# Side-chain changes in a nanobody against an Ilumatobacter anti-anti-sigma factor

The binder, a nanobody, covered a largely helical face of an anti-anti-sigma factor from Ilumatobacter. Glycine, alanine and aliphatic side chains formed the middle of this surface, and polar and charged residues lined its edges. All structures and binding outcomes were computational estimates, and none was measured.

Target: MSPLGRIRERGDGTTVVDLDGDADLGALPTLHQLLTRAVDRATNVVLVDLDGLTVLDDAALGLVIGAAAAARRRGVELRLVCTEPRRRERLADTRLDQIVPVDDRTTH

Starting nanobody: QVQLQESGGGLVQAGGSLRLSCAASGNTISLLEMGWYRQAPGKEREFVAAIYLGWPPEYADSVKGRFTISRDNAKNTVYLQMNSLKPEDTAVYYCASGLGRYWGQGTQVTVSS

The two are predicted to dock like this:
Amino acid sequence: MSPLGRIRERGDGTTVVDLDGDADLGALPTLHQLLTRAVDRATNVVLVDLDGLTVLDDAALGLVIGAAAAARRRGVELRLVCTEPRRRERLADTRLDQIVPVDDRTTH
Amino acid sequence: QVQLQESGGGLVQAGGSLRLSCAASGNTISLLEMGWYRQAPGKEREFVAAIYLGWPPEYADSVKGRFTISRDNAKNTVYLQMNSLKPEDTAVYYCASGLGRYWGQGTQVTVSS
């Protein structure tokens, strides 16, 4: 398992990326690898769960946007999971939630 | 909140080259992904190329090896270098960002035989 997170499958075509720790500049290669693997594996949806992150900087957000674009070209939807109110407010303030869907919770 | 301005289109002979520019302004998050699309008369708009932070540039199969997308962050400008142009590359080329949420006005590229 990657130190930044892990990938799991739900069996309904959904691939979940559970992120943990700091998604900052030093973590970008690991984050890129996780997102690439998740997009390659998914048949329907990729859920990127942000709730385990302590840090999420703009460079990491850029990688997530790129993953959403790559998924879309494969017919796969990438969505974010974010239940933390302060982070949800940041995503709305930056308008990211207008280009990548953000869910309040997973239904696991 | 995003403005995209294309330039650099024109008439060029087959085999020739052209460089398109897209000057961008607006919120930083919406500009982290930028790309080019094109639409020929009577056809649907199609993907050409995209550039985004931390990912390799992506290209439609029809333009791989001939077109190069690049970005100058200091000028907030994205470029499309088009080499070895063919008549089938004739189209209005659009700059886009925010995963297709924002679009420029388009610039005409015409490739003659």

Residues were numbered sequentially along each chain, without an antibody numbering scheme. Initially, the binder's CDR1 loop touched the target around Leu61 and Gly62, CDR2 reached from target His32 to Arg73, and CDR3 lay near target Ile65 and Ile99. Each step mutated the best design so far and was compared with it.

## Step 1: Tyr52→Glu/Gly98→Ala

Tyr52→Glu in CDR2 with Gly98→Ala in CDR3 made binding less likely, by the model, and the starting design was retained. Binder Tyr52 had rested on target Gly66 and Ala69, while Gly98 had only grazed target Ile99. The variant could not be placed reliably on the target. A carboxylate probably suited that nonpolar patch poorly, although the two mutations were not separated.

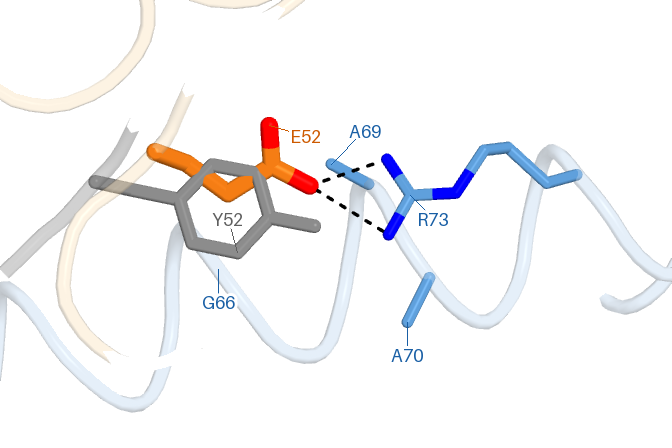
Tyr52→Glu beside target Gly66, Ala69, Ala70 and Arg73, with the old side chain gray, the new one orange and target residues blue. Dashes in these pictures mark polar contacts in a single prediction; some don't hold up in repeat predictions, and the text doesn't count them.

## Step 2: Trp55→Tyr/Gly98→Leu/Arg101→Tyr

The model rated Trp55→Tyr/Gly98→Leu/Arg101→Tyr more likely to bind, and all three mutations were carried forward. In CDR2, Tyr55 kept the tryptophan's contacts with target His32, Gly66 and Ala67, lost Leu35, Thr36 and Ala70, and hydrogen-bonded to the backbone of both Leu63 and Ala67.

In CDR3, Leu98 reached target Ile65, Arg95 and Ile99, adding nonpolar bulk where glycine had offered none. Tyr101 lay against target Arg95 and Gln98 but lacked the arginine's hydrogen bond to Gln98. No single mutation could be credited with the gain.

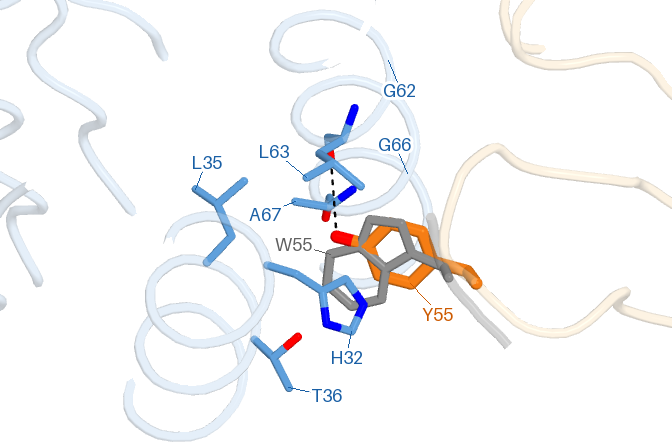
Trp55→Tyr with target His32, Leu35, Thr36, Gly62, Leu63, Gly66 and Ala67.

## Step 3: Tyr55→Thr/Tyr102→Trp

With Tyr55→Thr/Tyr102→Trp, predicted binding became far less likely, and neither mutation was kept. Binder Thr55 still touched target His32 and Leu63 but lost Gly66, Ala67 and the hydrogen bonds to the target backbone. In CDR3, Trp102 leaned on target Arg95, which the tyrosine had only brushed. Threonine's short reach was a plausible cause, though it was not isolated.

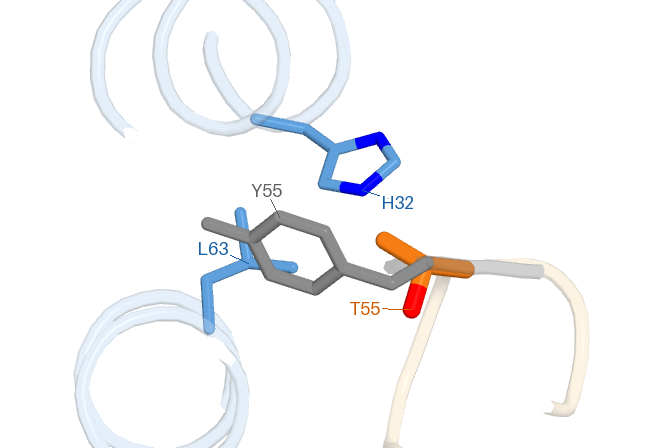
Tyr55→Thr near target His32 and Leu63, with the old binder laid onto the new pose.

## Step 4: Gly100→His

Gly100→His produced a design more likely to bind, by the model, and it became the best design so far. This CDR3 glycine had made no stable contact. Histidine hydrogen-bonded to target Asp58, sat against Thr94 and formed a backbone-to-backbone hydrogen bond with it. An imidazole can donate a hydrogen bond to a carboxylate while offering a flat face for packing, which may explain the gain. The pose also shifted: binder Ile29 left target Asp58, Leu61 and Thr94, while binder Tyr52 gained target Ile65.

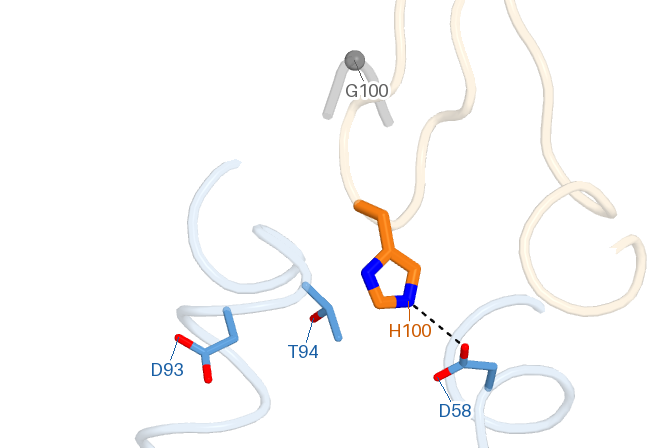
Gly100→His near target Asp58, Asp93 and Thr94, with the old binder laid onto the new pose.

## Step 5: Glu33→Ala

Glu33→Ala in CDR1 raised the predicted likelihood of binding and was adopted. The glutamate had lain against target Gly62 and Ile65, where neither could balance its charge. Alanine kept the Ile65 contact, and binder Leu99 gained one with target Leu96. The benefit probably came from no longer burying a carboxylate against a nonpolar surface.

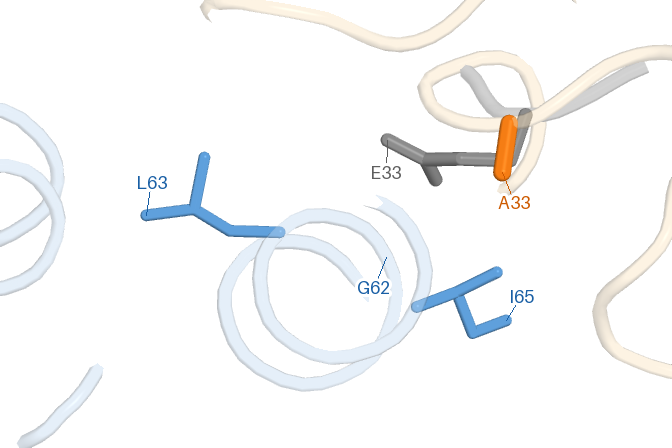
Glu33→Ala beside target Gly62, Leu63 and Ile65.

## Step 6: Tyr55→Asn

The Tyr55→Asn variant was far less likely to bind, by the model, and was discarded. By this stage binder Tyr55 spanned target His32, Leu63, Gly66, Ala67 and Ala70 and hydrogen-bonded to Thr36. With asparagine, no dependable binding arrangement emerged. A small amide can form hydrogen bonds, but it presumably could not cover the helical surface as the ring had.

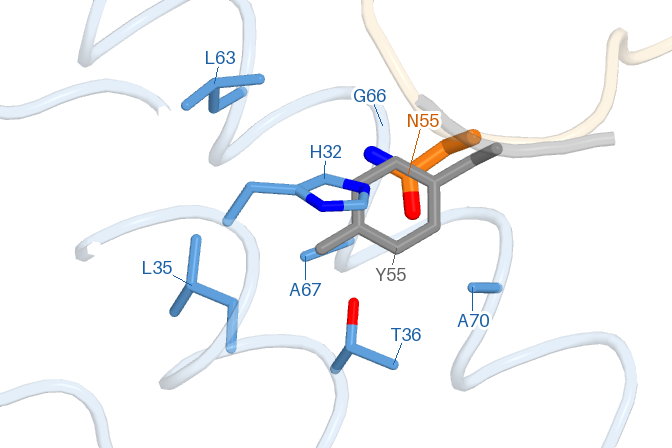
Tyr55→Asn with target His32, Leu35, Thr36, Leu63, Gly66, Ala67 and Ala70.

## Step 7: His100→Gln

His100→Gln sharply reduced the modelled likelihood of binding, so histidine stayed. Glutamine made only marginal contact with target Asp58 and Thr94, and both of the histidine's hydrogen bonds disappeared. Polarity alone seemed insufficient here, perhaps because the rigid ring held its donor in place better than a flexible amide could.

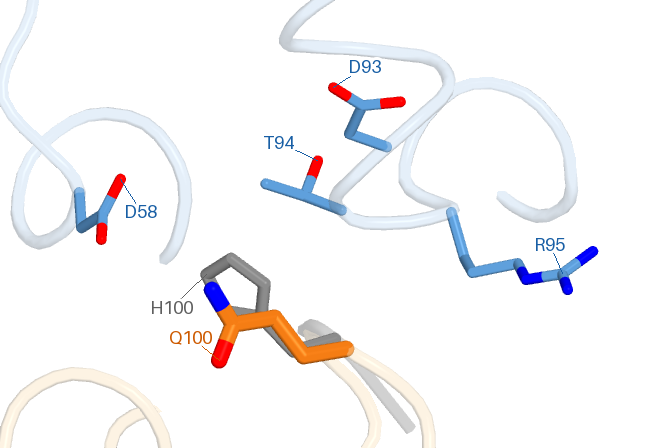
His100→Gln near target Asp58, Asp93, Thr94 and Arg95.

## Step 8: Pro56→Ala/Tyr101→Arg

Binding was more likely, by the model, after Pro56→Ala/Tyr101→Arg, and both mutations were retained. In CDR2, Pro56 had scarcely reached target Arg73, whereas Ala56 hydrogen-bonded to it through the backbone. Removing the proline ring may have let the loop adjust toward the arginine. In CDR3, the restored Arg101 kept the tyrosine's contact with target Arg95 but lost target Ile99. Those contacts suggested no clear benefit at position 101, and the two effects were not separated.

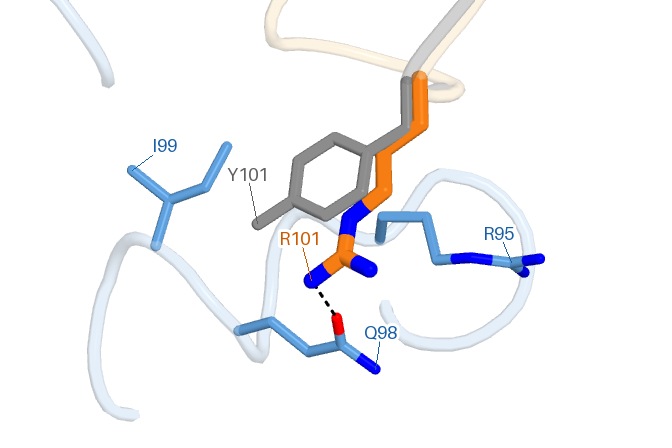
Tyr101→Arg beside target Arg95, Gln98 and Ile99.

## Step 9: Ile29→Phe/Leu99→Phe

Ile29→Phe/Leu99→Phe left the nanobody far less likely to bind in the prediction, and the pair was dropped. In CDR1, position 29 exchanged target Ala59 for Asp58 and Thr94. In CDR3, Leu99 had nestled among target Asp58, Leu61, Ile65, Thr94 and Leu96, and phenylalanine kept only Leu61, Ile65 and Leu96. Binder His100 also lost its hydrogen bond to target Asp58, and binder Leu98 left target Ile65. Either new ring, or both, may have crowded this corner.

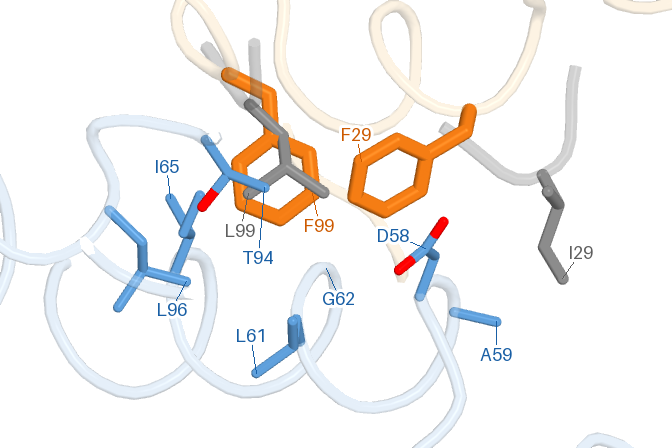
Ile29→Phe/Leu99→Phe with target Asp58, Ala59, Leu61, Gly62, Ile65, Thr94 and Leu96.

## Step 10: Tyr52→Arg/Tyr55→Ser

The model found Tyr52→Arg/Tyr55→Ser much less likely to bind, and both tyrosines were kept. Binder Tyr52 had covered target Ile65, Gly66 and Ala69, and Tyr55 the adjoining patch from His32 to Ala70. Without them, the pose was uncertain. Small residues leave a helix face open to flat rings, and neither a charged chain nor a short hydroxyl side chain seemed a good substitute.

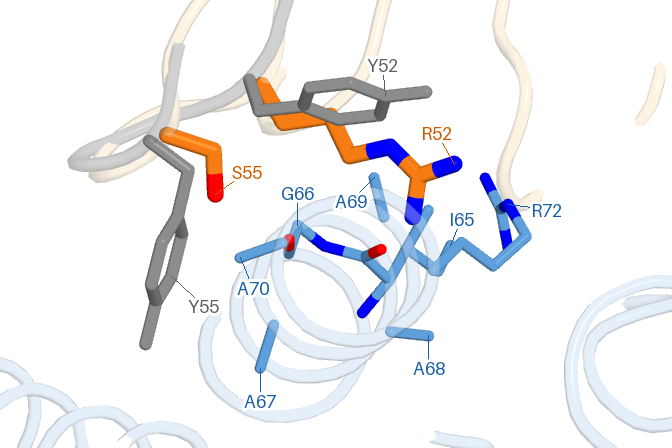
Tyr52→Arg/Tyr55→Ser near target Ile65 through Ala70 and Arg72, with the variant laid onto the earlier design's pose.

## Step 11: Tyr55→Met

Tyr55→Met made binding far less likely, by the model, and was rejected. No reliable pose remained to replace the tyrosine's packing around target Gly66 and Ala67 or its hydrogen bond to Thr36. Methionine is long and nonpolar but has neither a ring nor a hydrogen-bond donor in its side chain. Together with the threonine and asparagine variants, it suggested that this site favored an aromatic ring bearing a polar group.

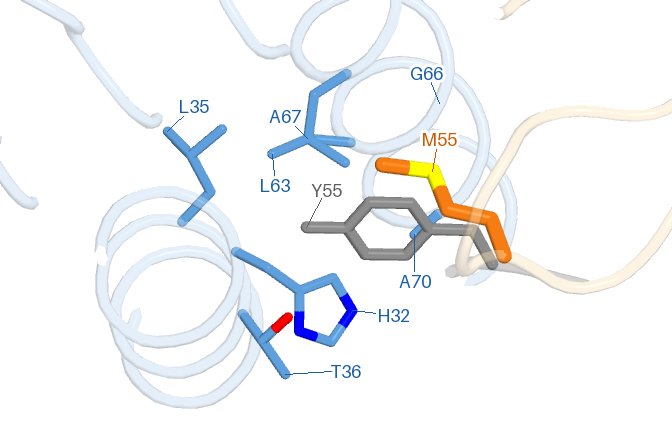
Tyr55→Met near target His32, Thr36, Leu63, Gly66 and Ala67, with the variant laid onto the earlier design's pose.

## Step 12: Gly54→Gln/Leu99→Tyr

The predicted chance of binding fell steeply with Gly54→Gln/Leu99→Tyr, and neither mutation was carried forward. In CDR2, Gln54 touched target His32 and Leu63 but lost the glycine's backbone hydrogen bond to His32. Binder Tyr99 kept target Ile65, Thr94 and Leu96 while losing Asp58 and Leu61, and binder Leu98 again left Ile65. Added bulk at either position could have disturbed the fit.

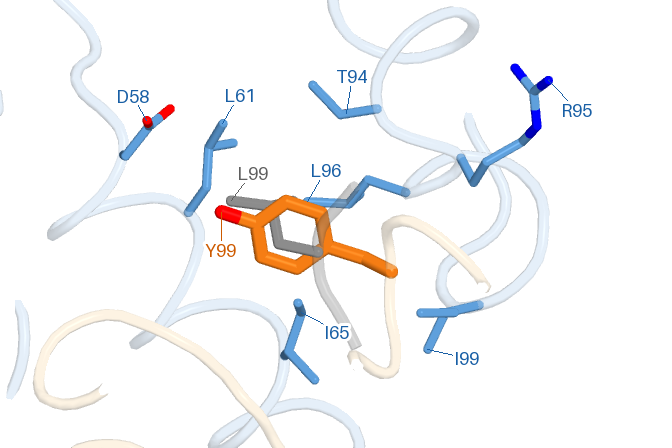
Leu99→Tyr with target Asp58, Leu61, Ile65, Thr94, Arg95, Leu96 and Ile99.

## Step 13: Tyr52→Arg

On its own, Tyr52→Arg was far less likely to bind, by the model, and was set aside. The ring had covered target Ile65, Gly66 and Ala69, whereas the arginine variant had no trustworthy pose. This mutation was therefore enough for a large loss even with Tyr55 present. Like glutamate, arginine probably offered this nonpolar patch an unsuitable charge and too little flat surface.

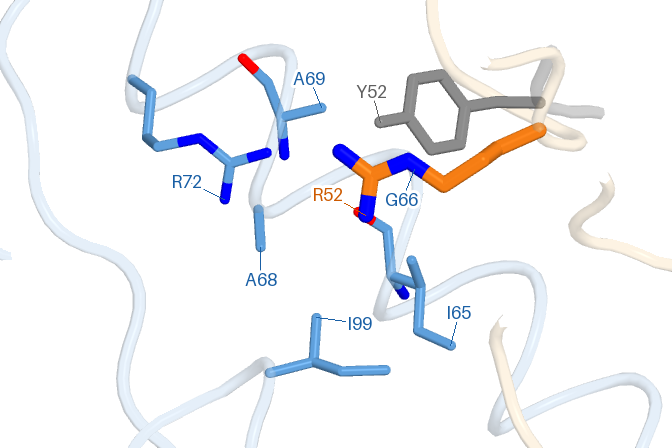
Tyr52→Arg near target Ile65, Gly66, Ala69 and Arg72, with the variant laid onto the earlier design's pose.

## Step 14: Tyr52→Met

For Tyr52→Met, the modelled likelihood of binding dropped sharply, and tyrosine remained. The variant could not be docked with confidence over target Ile65, Gly66 and Ala69. Because methionine is uncharged, charge alone could not explain the losses at this position. The missing aromatic ring was a more consistent explanation.

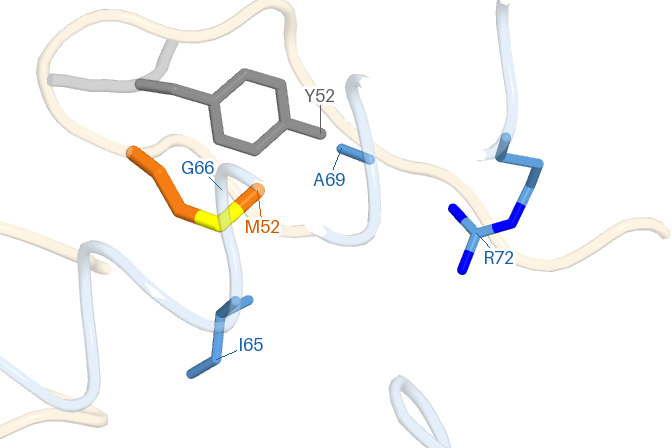
Tyr52→Met beside target Ile65, Gly66, Ala69 and Arg72.

## Step 15: Leu99→Ile

Leu99→Ile was less likely to bind, by the model, so leucine was kept. Isoleucine touched only target Ile65, giving up Asp58, Leu61, Thr94 and Leu96. The two side chains are equal in size, but isoleucine branches closer to the backbone and probably reached less deeply. Shape appeared to matter here, as the aromatic variants had hinted.

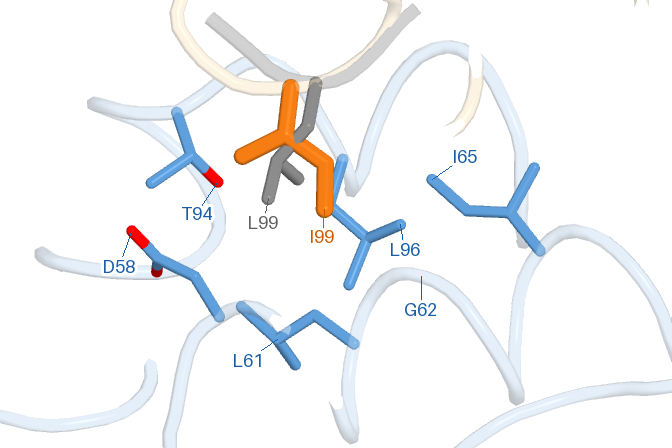
Leu99→Ile with target Asp58, Leu61, Gly62, Ile65, Thr94 and Leu96.

## Step 16: Leu53→Met

Leu53→Met in CDR2 left the nanobody about as likely to bind, by the model, and was not adopted. Leucine had only skimmed target Leu28 and Leu63. Methionine settled against Leu63, and binder Leu32 gained target Gly62, but these added contacts brought no clear advantage.

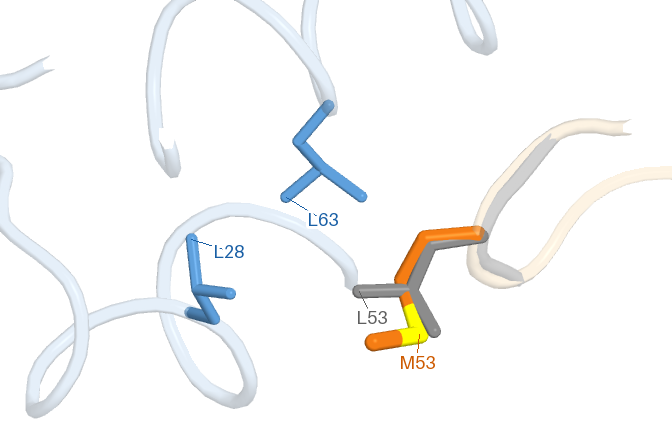
Leu53→Met near target Leu28 and Leu63.

## The resulting design

The best design overall came from step 8 and carried Glu33→Ala/Trp55→Tyr/Pro56→Ala/Gly98→Leu/Gly100→His. It was far more likely to bind than the starting nanobody, by the model, and its interface was predicted with confidence.

Final nanobody: QVQLQESGGGLVQAGGSLRLSCAASGNTISLLAMGWYRQAPGKEREFVAAIYLGYAPEYADSVKGRFTISRDNAKNTVYLQMNSLKPEDTAVYYCASLLHRYWGQGTQVTVSS

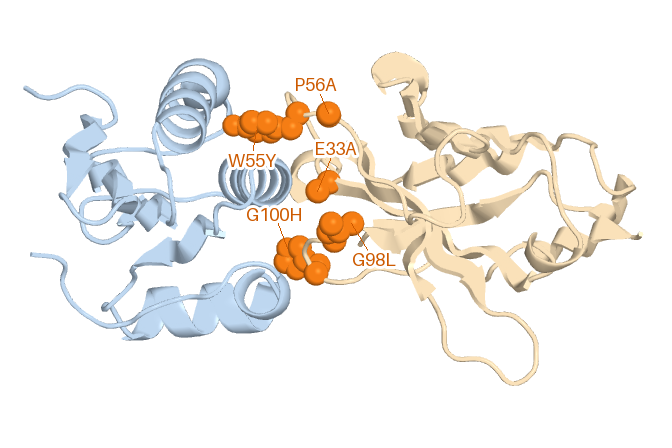
The whole final complex, with the target pale blue, the binder pale orange and side chains that differ from the start as orange spheres.

## What the predictions favored on this target

The predictions favored aromatic rings over the small residues of the target's central helix: binder Tyr52 on Ile65, Gly66 and Ala69, and binder Tyr55 on Gly66, Ala67 and Ala70, with a hydrogen bond to Thr36. In CDR3 they favored Leu99 in the hollow around target Leu61, Ile65 and Leu96, and His100 bridging target Asp58 and Thr94. Binder position 33 did better with a small, uncharged side chain facing target Ile65.

Binder Leu98 on target Ile65, and the backbone hydrogen bonds from binder Gly54 to target His32 and binder Ala56 to target Arg73, supported this core, although their separate contributions were not established. The predictions disfavored nonaromatic residues at binder positions 52 and 55, glutamate at 33, isoleucine at 99 and glutamine at 100. Aromatic rings at 99 also fared poorly, though only ever alongside a second mutation.